The target is a PqqD family protein from Cyanophyceae.

Target sequence: MLNSSHIKPQILPDHAVALVPHILMQDVADETALLNLQTEKYFSQNAIATEMLSVLTESDSIAAAYDLLLERYEVTPERLKQDLLSFIEQLLKAELIELQMRT

Starting nanobody (VHH), numbered sequentially along the chain: EVQLVESGGGVVQPGGSLRLSCAASGFTLSEYVTYWYRQAAGIERELIAQINRDGTTYYVDSVKGRFTISRDNSENTMYLQMNSLRAEDTGLYYCAKYEPIPGGYIGEIIWGQGTLVTVSS

Modelled complex:
């Protein structure tokens, strides 16, 4: 019986990332405030996170977003993979995104 | 139990001043990024000032030079000094804290009840 494995979403490189319905976004300086109208919760993300979310939602897949971010930032491939997956997990926990499979 | 309790709101004439207080309990203010937000009628809450854990501050342009955020760590209380108040500053003022989601890129904003500021001409 492993409680931590039950709560980990499966994130695959071929998944696409989309905002859930009913998100309001507001730029405040270099950061983004996000309001989920369904949960009525407010979130804030920093400038790096704001760019990662933009690249994720504009890319065809997480793998494509990863390749684009790897070109933009001076970071090792392993570190970017960890950071991007961690960020996606944070967005899922906040109920701000959904993962989509291509059919 | 985490609580943020605002006080010090009231009615003031344009050009006047108010000082808002935010008493925090259940956490140490200086360990978190904390904020003042405001909400005018019919508009979503907007950030107006923030103080970081290291004490550096940020202000939106509409309040820069007129408002000062500060904290007194011995009292676990945050303040907003508001000078040169304008009618458009009317609204409900909230203090808030950033509650990180593990991983450090995003966090939830946890609110107080709000205190009303009315700038009447």
């Amino acid at each position: 019986m492993l409680n931590s494995s039950h709560i980990k979403p499966q994130i695959l490189p071929d998944h696409a990332v989309a905002l859930v319905p009913h998100i309001l976004m507001q730029d405040v300086a270099d950061e983004t405030a996000l309001l989920n109208l369904q949960t009525e919760k407010y979130f804030s993300q920093n400038a790096i996170a704001t760019e990662m979310l933009s690249v994720l939602t504009e890319s065809d897949s997480i793998a494509a977003a990863y390749d684009l971010l790897l070109e933009r930032y001076e970071v090792t491939p392993e570190r970017l993979k960890q950071d991007l997956l961690s960020f996606i997990e944070q967005l899922l926990k906040a109920e701000l995104i959904e993962l989509q499979m291509r059919t | 139990e985490v609580q943020l309790v605002e006080s010090g709101g009231g009615v003031v004439q344009p050009g006047g001043s108010l000082r808002l207080s935010c008493a925090a309990s259940g956490f140490t203010l200086s360990e978190y990024v904390t904020y003042w937000y405001r909400q005018a009628a019919g508009i979503e809450r907007e950030l107006i000032a923030q103080i970081n854990r290291d004490g550096t501050t940020y202000y939106v342009d509409s309040v820069k030079g007129r408002f000062t955020i500060s904290r007194d760590n011995s009292e676990n209380t945050m303040y907003l000094q508001m000078n040169s108040l304008r009618a458009e500053d009317t609204g409900l003022y909230y203090c808030a804290k950033y509650e990180p989601i593990p991983g450090g890129y995003i966090g939830e904003i946890i609110w107080g009840q709000g205190t009303l500021v009315t700038v009447s001409s």

Every structure and binding effect described here is computed, not measured.

What does I106F do in the nanobody's CDR3 loop? In the starting design, our first parent, I106 rests against target Q45, Q90 and L91, and its backbone hydrogen bonds to Q90.

Result: Computed binding goes down, so the parent stays. The mutant has no reliable modelled pose, which leaves its contacts unknown. One possibility is that a rigid aromatic ring fits poorly where the smaller, branched isoleucine sits.

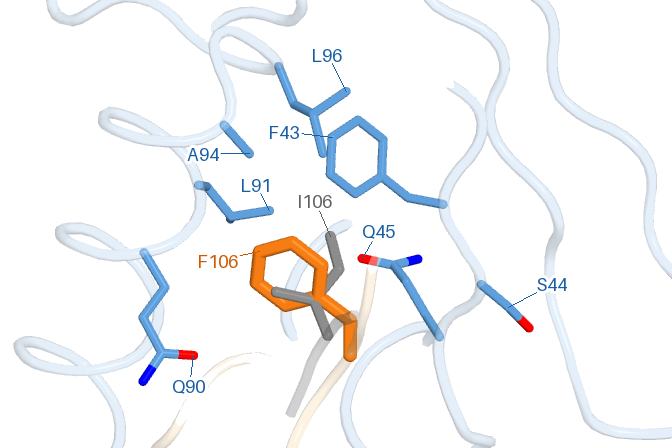
I106F beside target F43, Q45, Q90 and L91, with the old side chain in gray, the new one in orange and target residues in blue. Here and below, any dashes link polar atoms that lie close in one sampled model; the text goes by what most predictions agree on, which may be fewer bonds.

How about Y98S, also in CDR3? The parent's tyrosine leans on S44, in a strand of the target.

Result: This substitution is expected to help, and it is carried forward. S98 hydrogen bonds to target S44, while binder I106 trades its contact with target Q45 for one with F87. A short polar side chain may be an easier partner for the target's serine than a bulky ring in this setting.

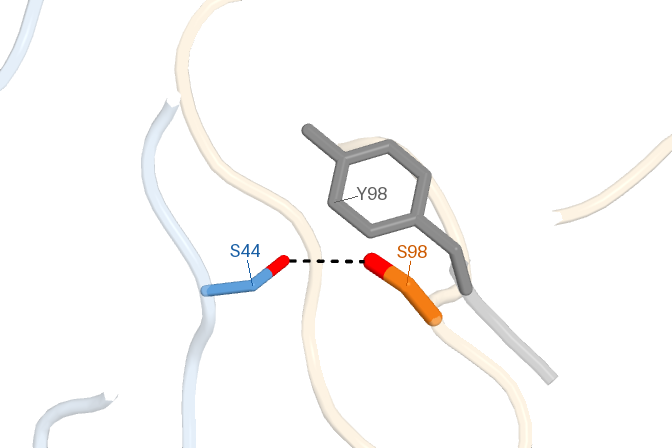
Y98S next to target S44.

What happens when Y35T and P102Q are made together? Y35, in CDR1, only grazes target S44, and P102, in CDR3, has a similarly faint contact with target Q90.

Result: The pair is predicted to diminish binding and is dropped. T35 has no lasting contact with the target, and Q102 still only brushes Q90. Binder I101 also loses target F43, and the backbone of binder G104 loses its hydrogen bond to target Q90. Removing proline may loosen the loop, but the two substitutions' effects cannot be separated.

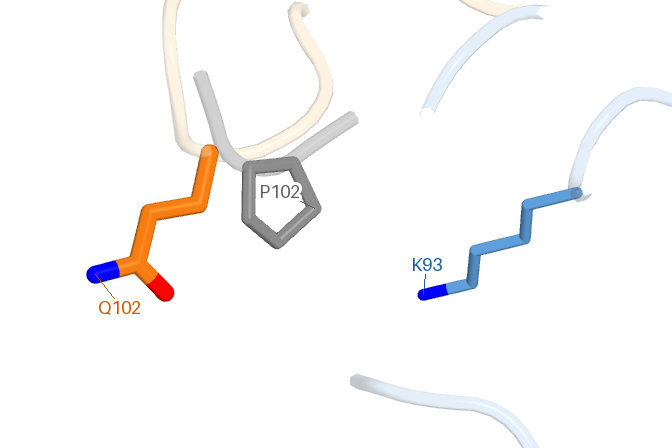
P102Q shown with target K93.

What does adding a methyl group with G104A do? This CDR3 glycine uses its backbone to hydrogen bond to Q90, on a target helix.

Result: It is expected to hurt, so glycine stays. A104 barely reaches target Q90, and the hydrogen bond is gone. Binder I101 and Y105 lose their packing against target F43 and Q90, respectively, although binder Q50 picks up target V28. The loop probably relies on a backbone shape that glycine adopts more easily.

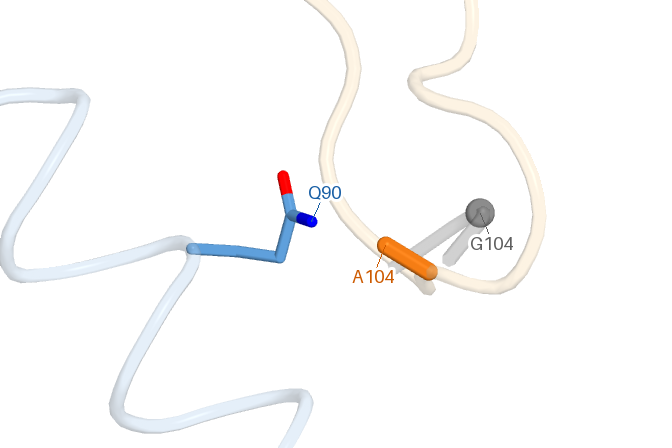
G104A beside target Q90.

What if S98D puts a charge on the binder where serine now hydrogen bonds to target S44?

Result: Computed binding goes up, and D98 joins the parent. Aspartate bonds to the same target serine, so the contacts alone do not explain the gain. Its carboxylate may simply be a stronger hydrogen bond acceptor.

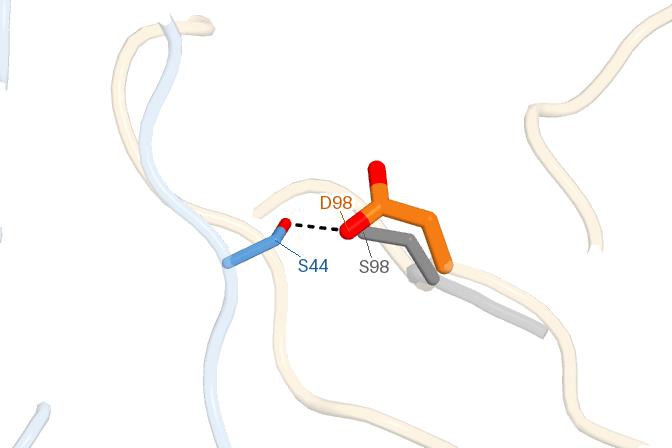
S98D next to target S44.

How does this parent respond to I106Y? Its isoleucine nestles among target F43, F87, Q90 and L91, with a backbone hydrogen bond to Q90.

Result: Predicted binding falls sharply, and the mutant is set aside. It cannot be placed on the target with confidence. This largely hydrophobic patch likely has too little room for tyrosine's ring, and burying a hydroxyl could add to the cost.

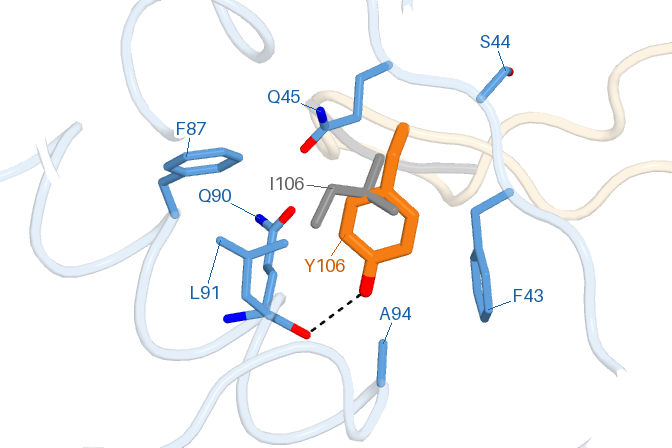
I106Y among target F43, F87, Q90 and L91.

And I106F, with D98 now in the binder? The isoleucine being replaced has those same contacts with target F43, F87, Q90 and L91.

Result: The substitution is expected to hurt badly, and I106 stays. Again there is no trustworthy pose to inspect. Since phenylalanine has no hydroxyl, the size and shape of the ring look like the shared problem.

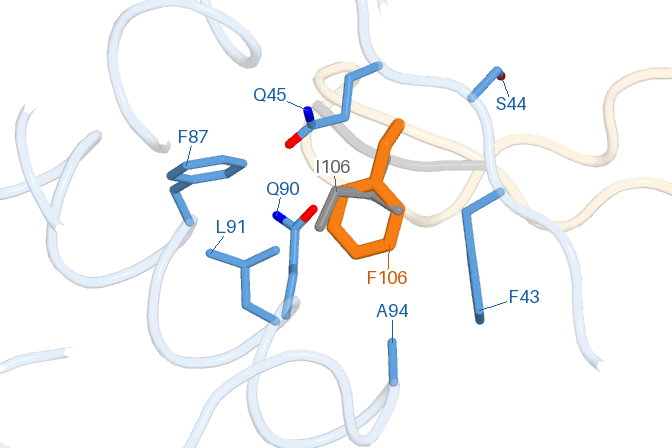
I106F among target F43, F87, Q90 and L91.

What does a large side chain do elsewhere in CDR3, with G103F? The parent's glycine just skims S86 and Q90 on the target's helical surface.

Result: Computed binding drops steeply, leaving the parent unchanged. No dependable binding pose emerges. Phenylalanine may crowd the target or disrupt a turn that needs glycine, a reminder that a residue with little contact can still matter.

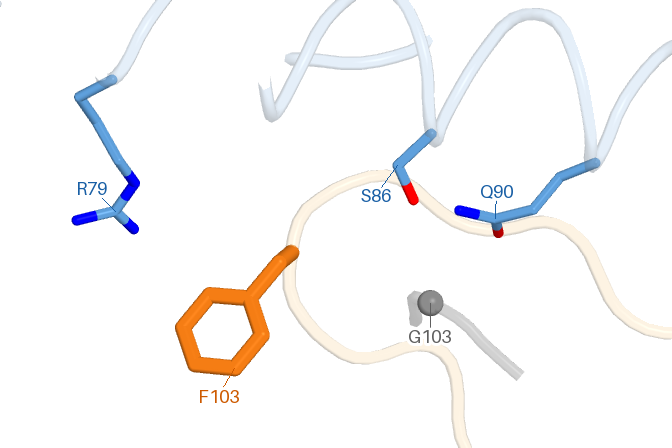
G103F overlaid on the parent's pose, with target R79, S86 and Q90.

What comes of combining V33K with D98F? V33, in CDR1, makes no consistent contact with the target, while binder D98 hydrogen bonds to target S44.

Result: Together they are predicted to diminish binding, and neither is kept. K33 forms a salt bridge with target E31 and F98 lies against target S44, but binder L47 loses its backbone hydrogen bond to target Q26. The new contacts may not repay the lost hydrogen bonds, though this mutant cannot assign the cost to either substitution.

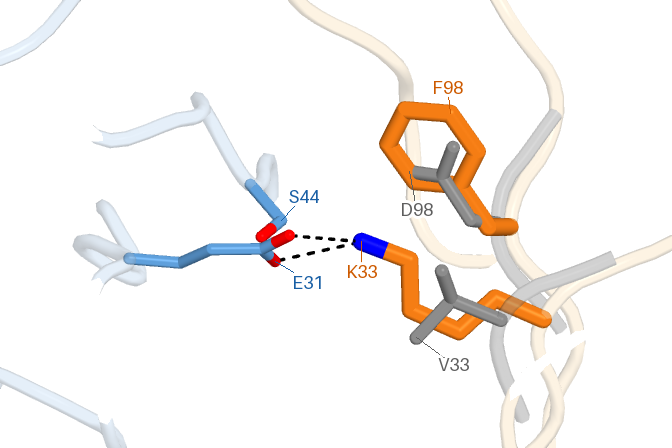
V33K and D98F with target E31 and S44.

What if I101G removes a CDR3 side chain altogether? The parent's isoleucine presses against target F43 and Q90.

Result: This is predicted to boost binding, and the mutant becomes the parent. G101 hardly meets target Q90, but the surrounding contacts rearrange. Binder P102 now packs against Q90 and makes a backbone hydrogen bond to it, replacing those from binder G104 and Y105. At target S44, binder Y35 takes over the hydrogen bond from D98. Glycine's flexibility plausibly lets the loop settle into a better fit.

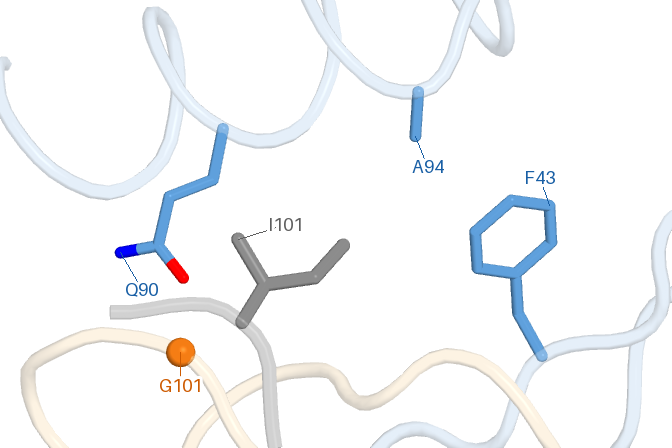
I101G near target F43, Q90 and A94.

How does G103F fare in the rearranged loop? Here, binder G103 has no persistent contact with the target.

Result: Computed binding goes far down, so G103 is retained. The mutant's position on the target is again uncertain. A large predicted loss in both loop arrangements suggests that this spot needs glycine's small size or backbone freedom.

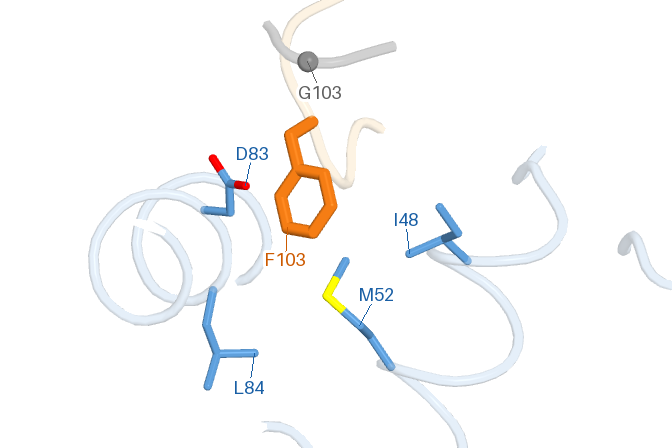
G103F superimposed on the parent's pose, with target I48, M52, D83 and L84.

What about I106Y in this parent, where the binder's isoleucine touches target F43 and Q90?

Result: It is expected to hurt a great deal and is not adopted. The modelled complex is too uncertain to read contacts from. Even after the loop has shifted, this position appears to prefer a compact aliphatic side chain to a ring.

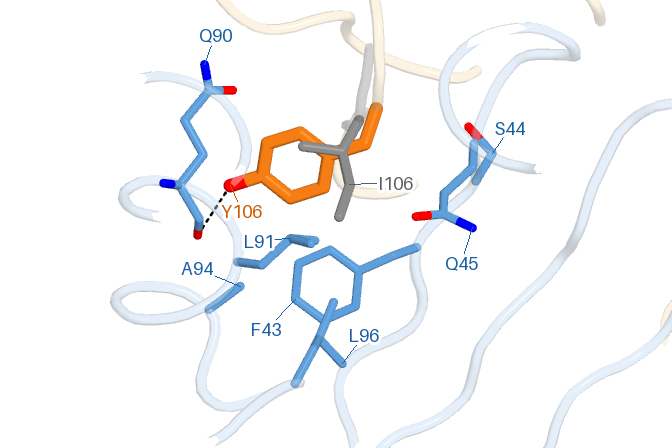
I106Y with target F43, Q45, Q90 and L91.

What does Y105P do next door? Binder Y105 lies across I48, A49, M52, D83 and F87 in the target's helices and hydrogen bonds to D83. Its backbone also pairs with that of target N46.

Result: Predicted binding plunges, and tyrosine stays. P105 holds on to the backbone bond with target N46, but of the packing partners only F87 remains, and the D83 bond is lost. Binder P102 also loses its grip on target Q90. Proline is probably too small to cover this surface and may distort the loop as well.

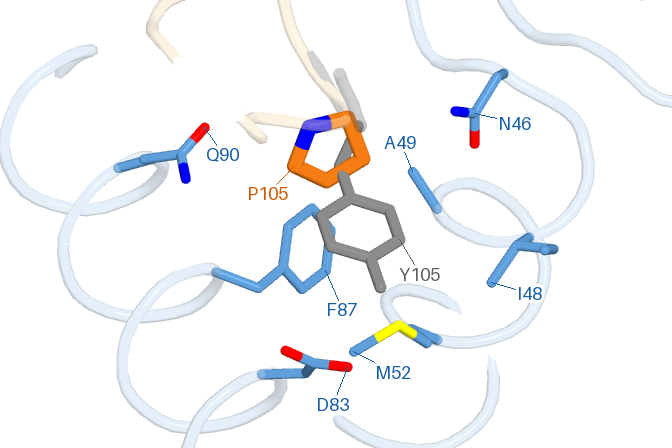
Y105P beside target N46, I48, A49, M52, D83 and F87.

What does D98F do as a single substitution? In this parent, binder D98 has only a faint contact with target S44.

Result: It is expected to hurt severely, so the parent keeps its aspartate. F98 sits against target S44, but binder Y35 loses its hydrogen bond to that serine. In these surroundings, the ring may displace a useful polar contact without fitting well enough to make up for it.

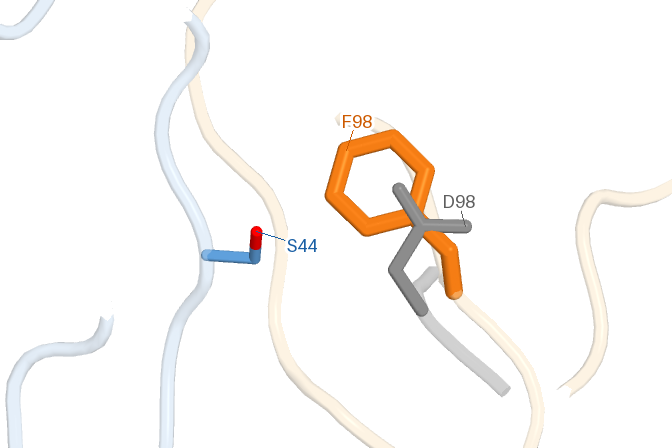
D98F next to target S44.

What is the effect of G104D? In the current parent, the backbone of this glycine hydrogen bonds to N46, in a target loop.

Result: Computed binding decreases, and the parent stands. D104 makes the same backbone bond, so the contacts offer no clear explanation. With alanine also unfavorable here, the likelier issue is having any side chain, rather than charge alone.

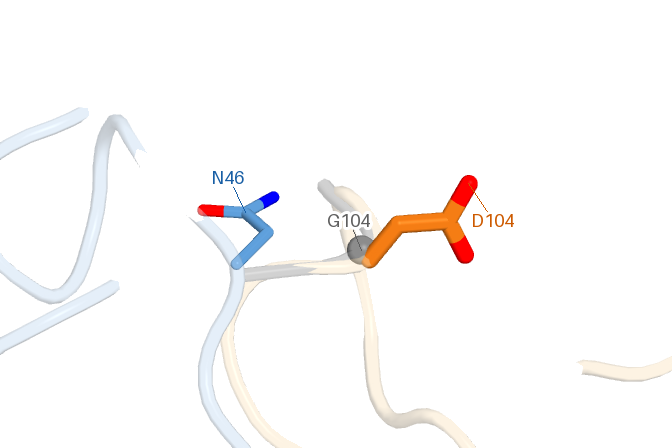
G104D next to target N46.

How do D98S and Y105K behave as a pair? Binder D98 only brushes target S44. Binder Y105 covers target I48, A49, M52, D83 and F87, with hydrogen bonds to D83 and the N46 backbone.

Result: The combination is predicted to diminish binding greatly and is discarded. S98 hydrogen bonds to target S44. K105 keeps the backbone bond to target N46 and touches A49, M52 and F87, but loses I48 and D83, forming no salt bridge despite its positive charge. Losing the tyrosine is a plausible cause, given Y105P, although D98S may contribute.

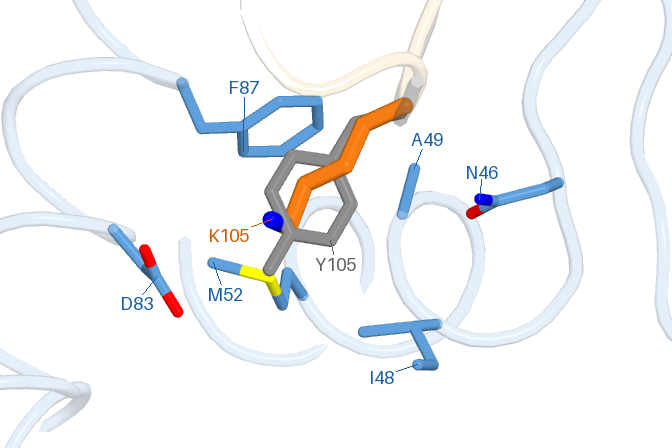
Y105K beside target N46, I48, A49, M52, D83 and F87.

What happens when D98F is paired with I109L? Binder D98 grazes target S44. I109, also in CDR3, rests on target Y42 and F43, and its backbone hydrogen bonds to that of Y42.

Result: Computed binding goes up, and both substitutions are kept. F98 packs against target S44, and L109 reaches that serine too while preserving the Y42 and F43 contacts. Binder G104 gives up its backbone bond to target N46. Because D98F alone is strongly unfavorable in the same parent, I109L makes the difference. Leucine's different branching may let the two side chains fit together around target S44, though its effect without F98 is untested.

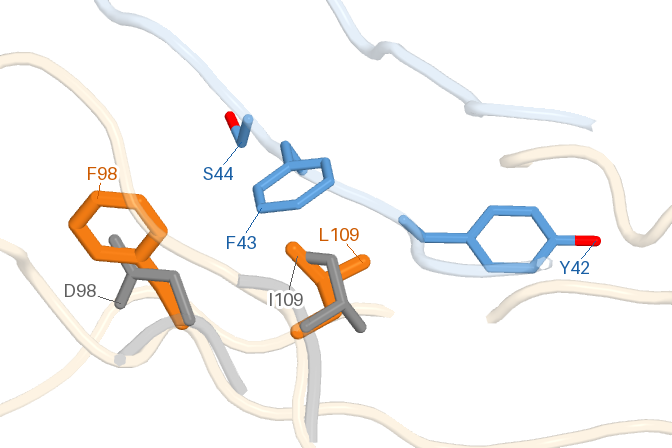
I109L and D98F with target Y42, F43 and S44.

This mutant is the best design overall, with a confidently modelled interface and far better predicted binding than the start. It differs from the start by Y98F, I101G and I109L.

Final sequence: EVQLVESGGGVVQPGGSLRLSCAASGFTLSEYVTYWYRQAAGIERELIAQINRDGTTYYVDSVKGRFTISRDNSENTMYLQMNSLRAEDTGLYYCAKFEPGPGGYIGELIWGQGTLVTVSS

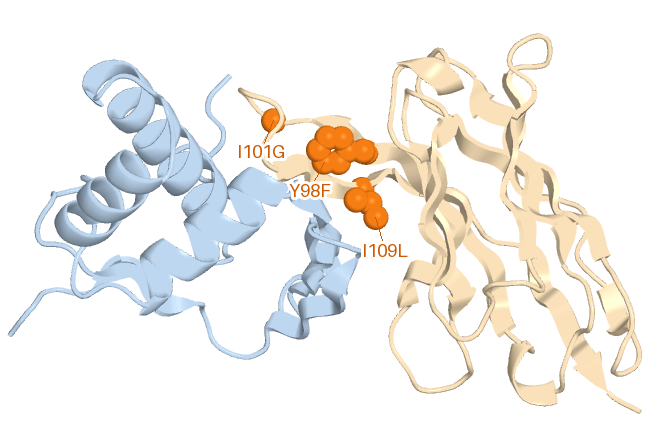
The whole final complex, with the target in pale blue, the binder in pale orange and the side chains that differ from the start as orange spheres.

For this target, the predictions favor a CDR3 that pairs with a strand and reaches onto the neighboring helices. Binder G107 and L109 make backbone hydrogen bonds to target S44 and Y42, respectively. Position 105 does best as tyrosine, spreading over target I48, A49, M52 and F87 while bonding to D83, and position 106 as a compact, aliphatic isoleucine against target F43, F87 and Q90. Glycines at 101, 103 and 104 appear to give the loop its shape, with binder P102 meeting target Q90.

Beside target S44, the preferred side chain depends on its company. With isoleucine at binder position 109, the predictions favor a short polar residue at 98, especially aspartate, but the best combination is F98 with L109. Outside CDR3, binder Y37, R45 and W111 surround target Y42, binder L47 and Y58 cover target V28, and binder E44 lies against target L24, L35 and L37, although no mutant tests these positions.

The changes to avoid, going by the predictions, are aromatic rings at 103 or 106, side chains at 104, proline or probably lysine at 105, and phenylalanine at 98 without leucine at 109.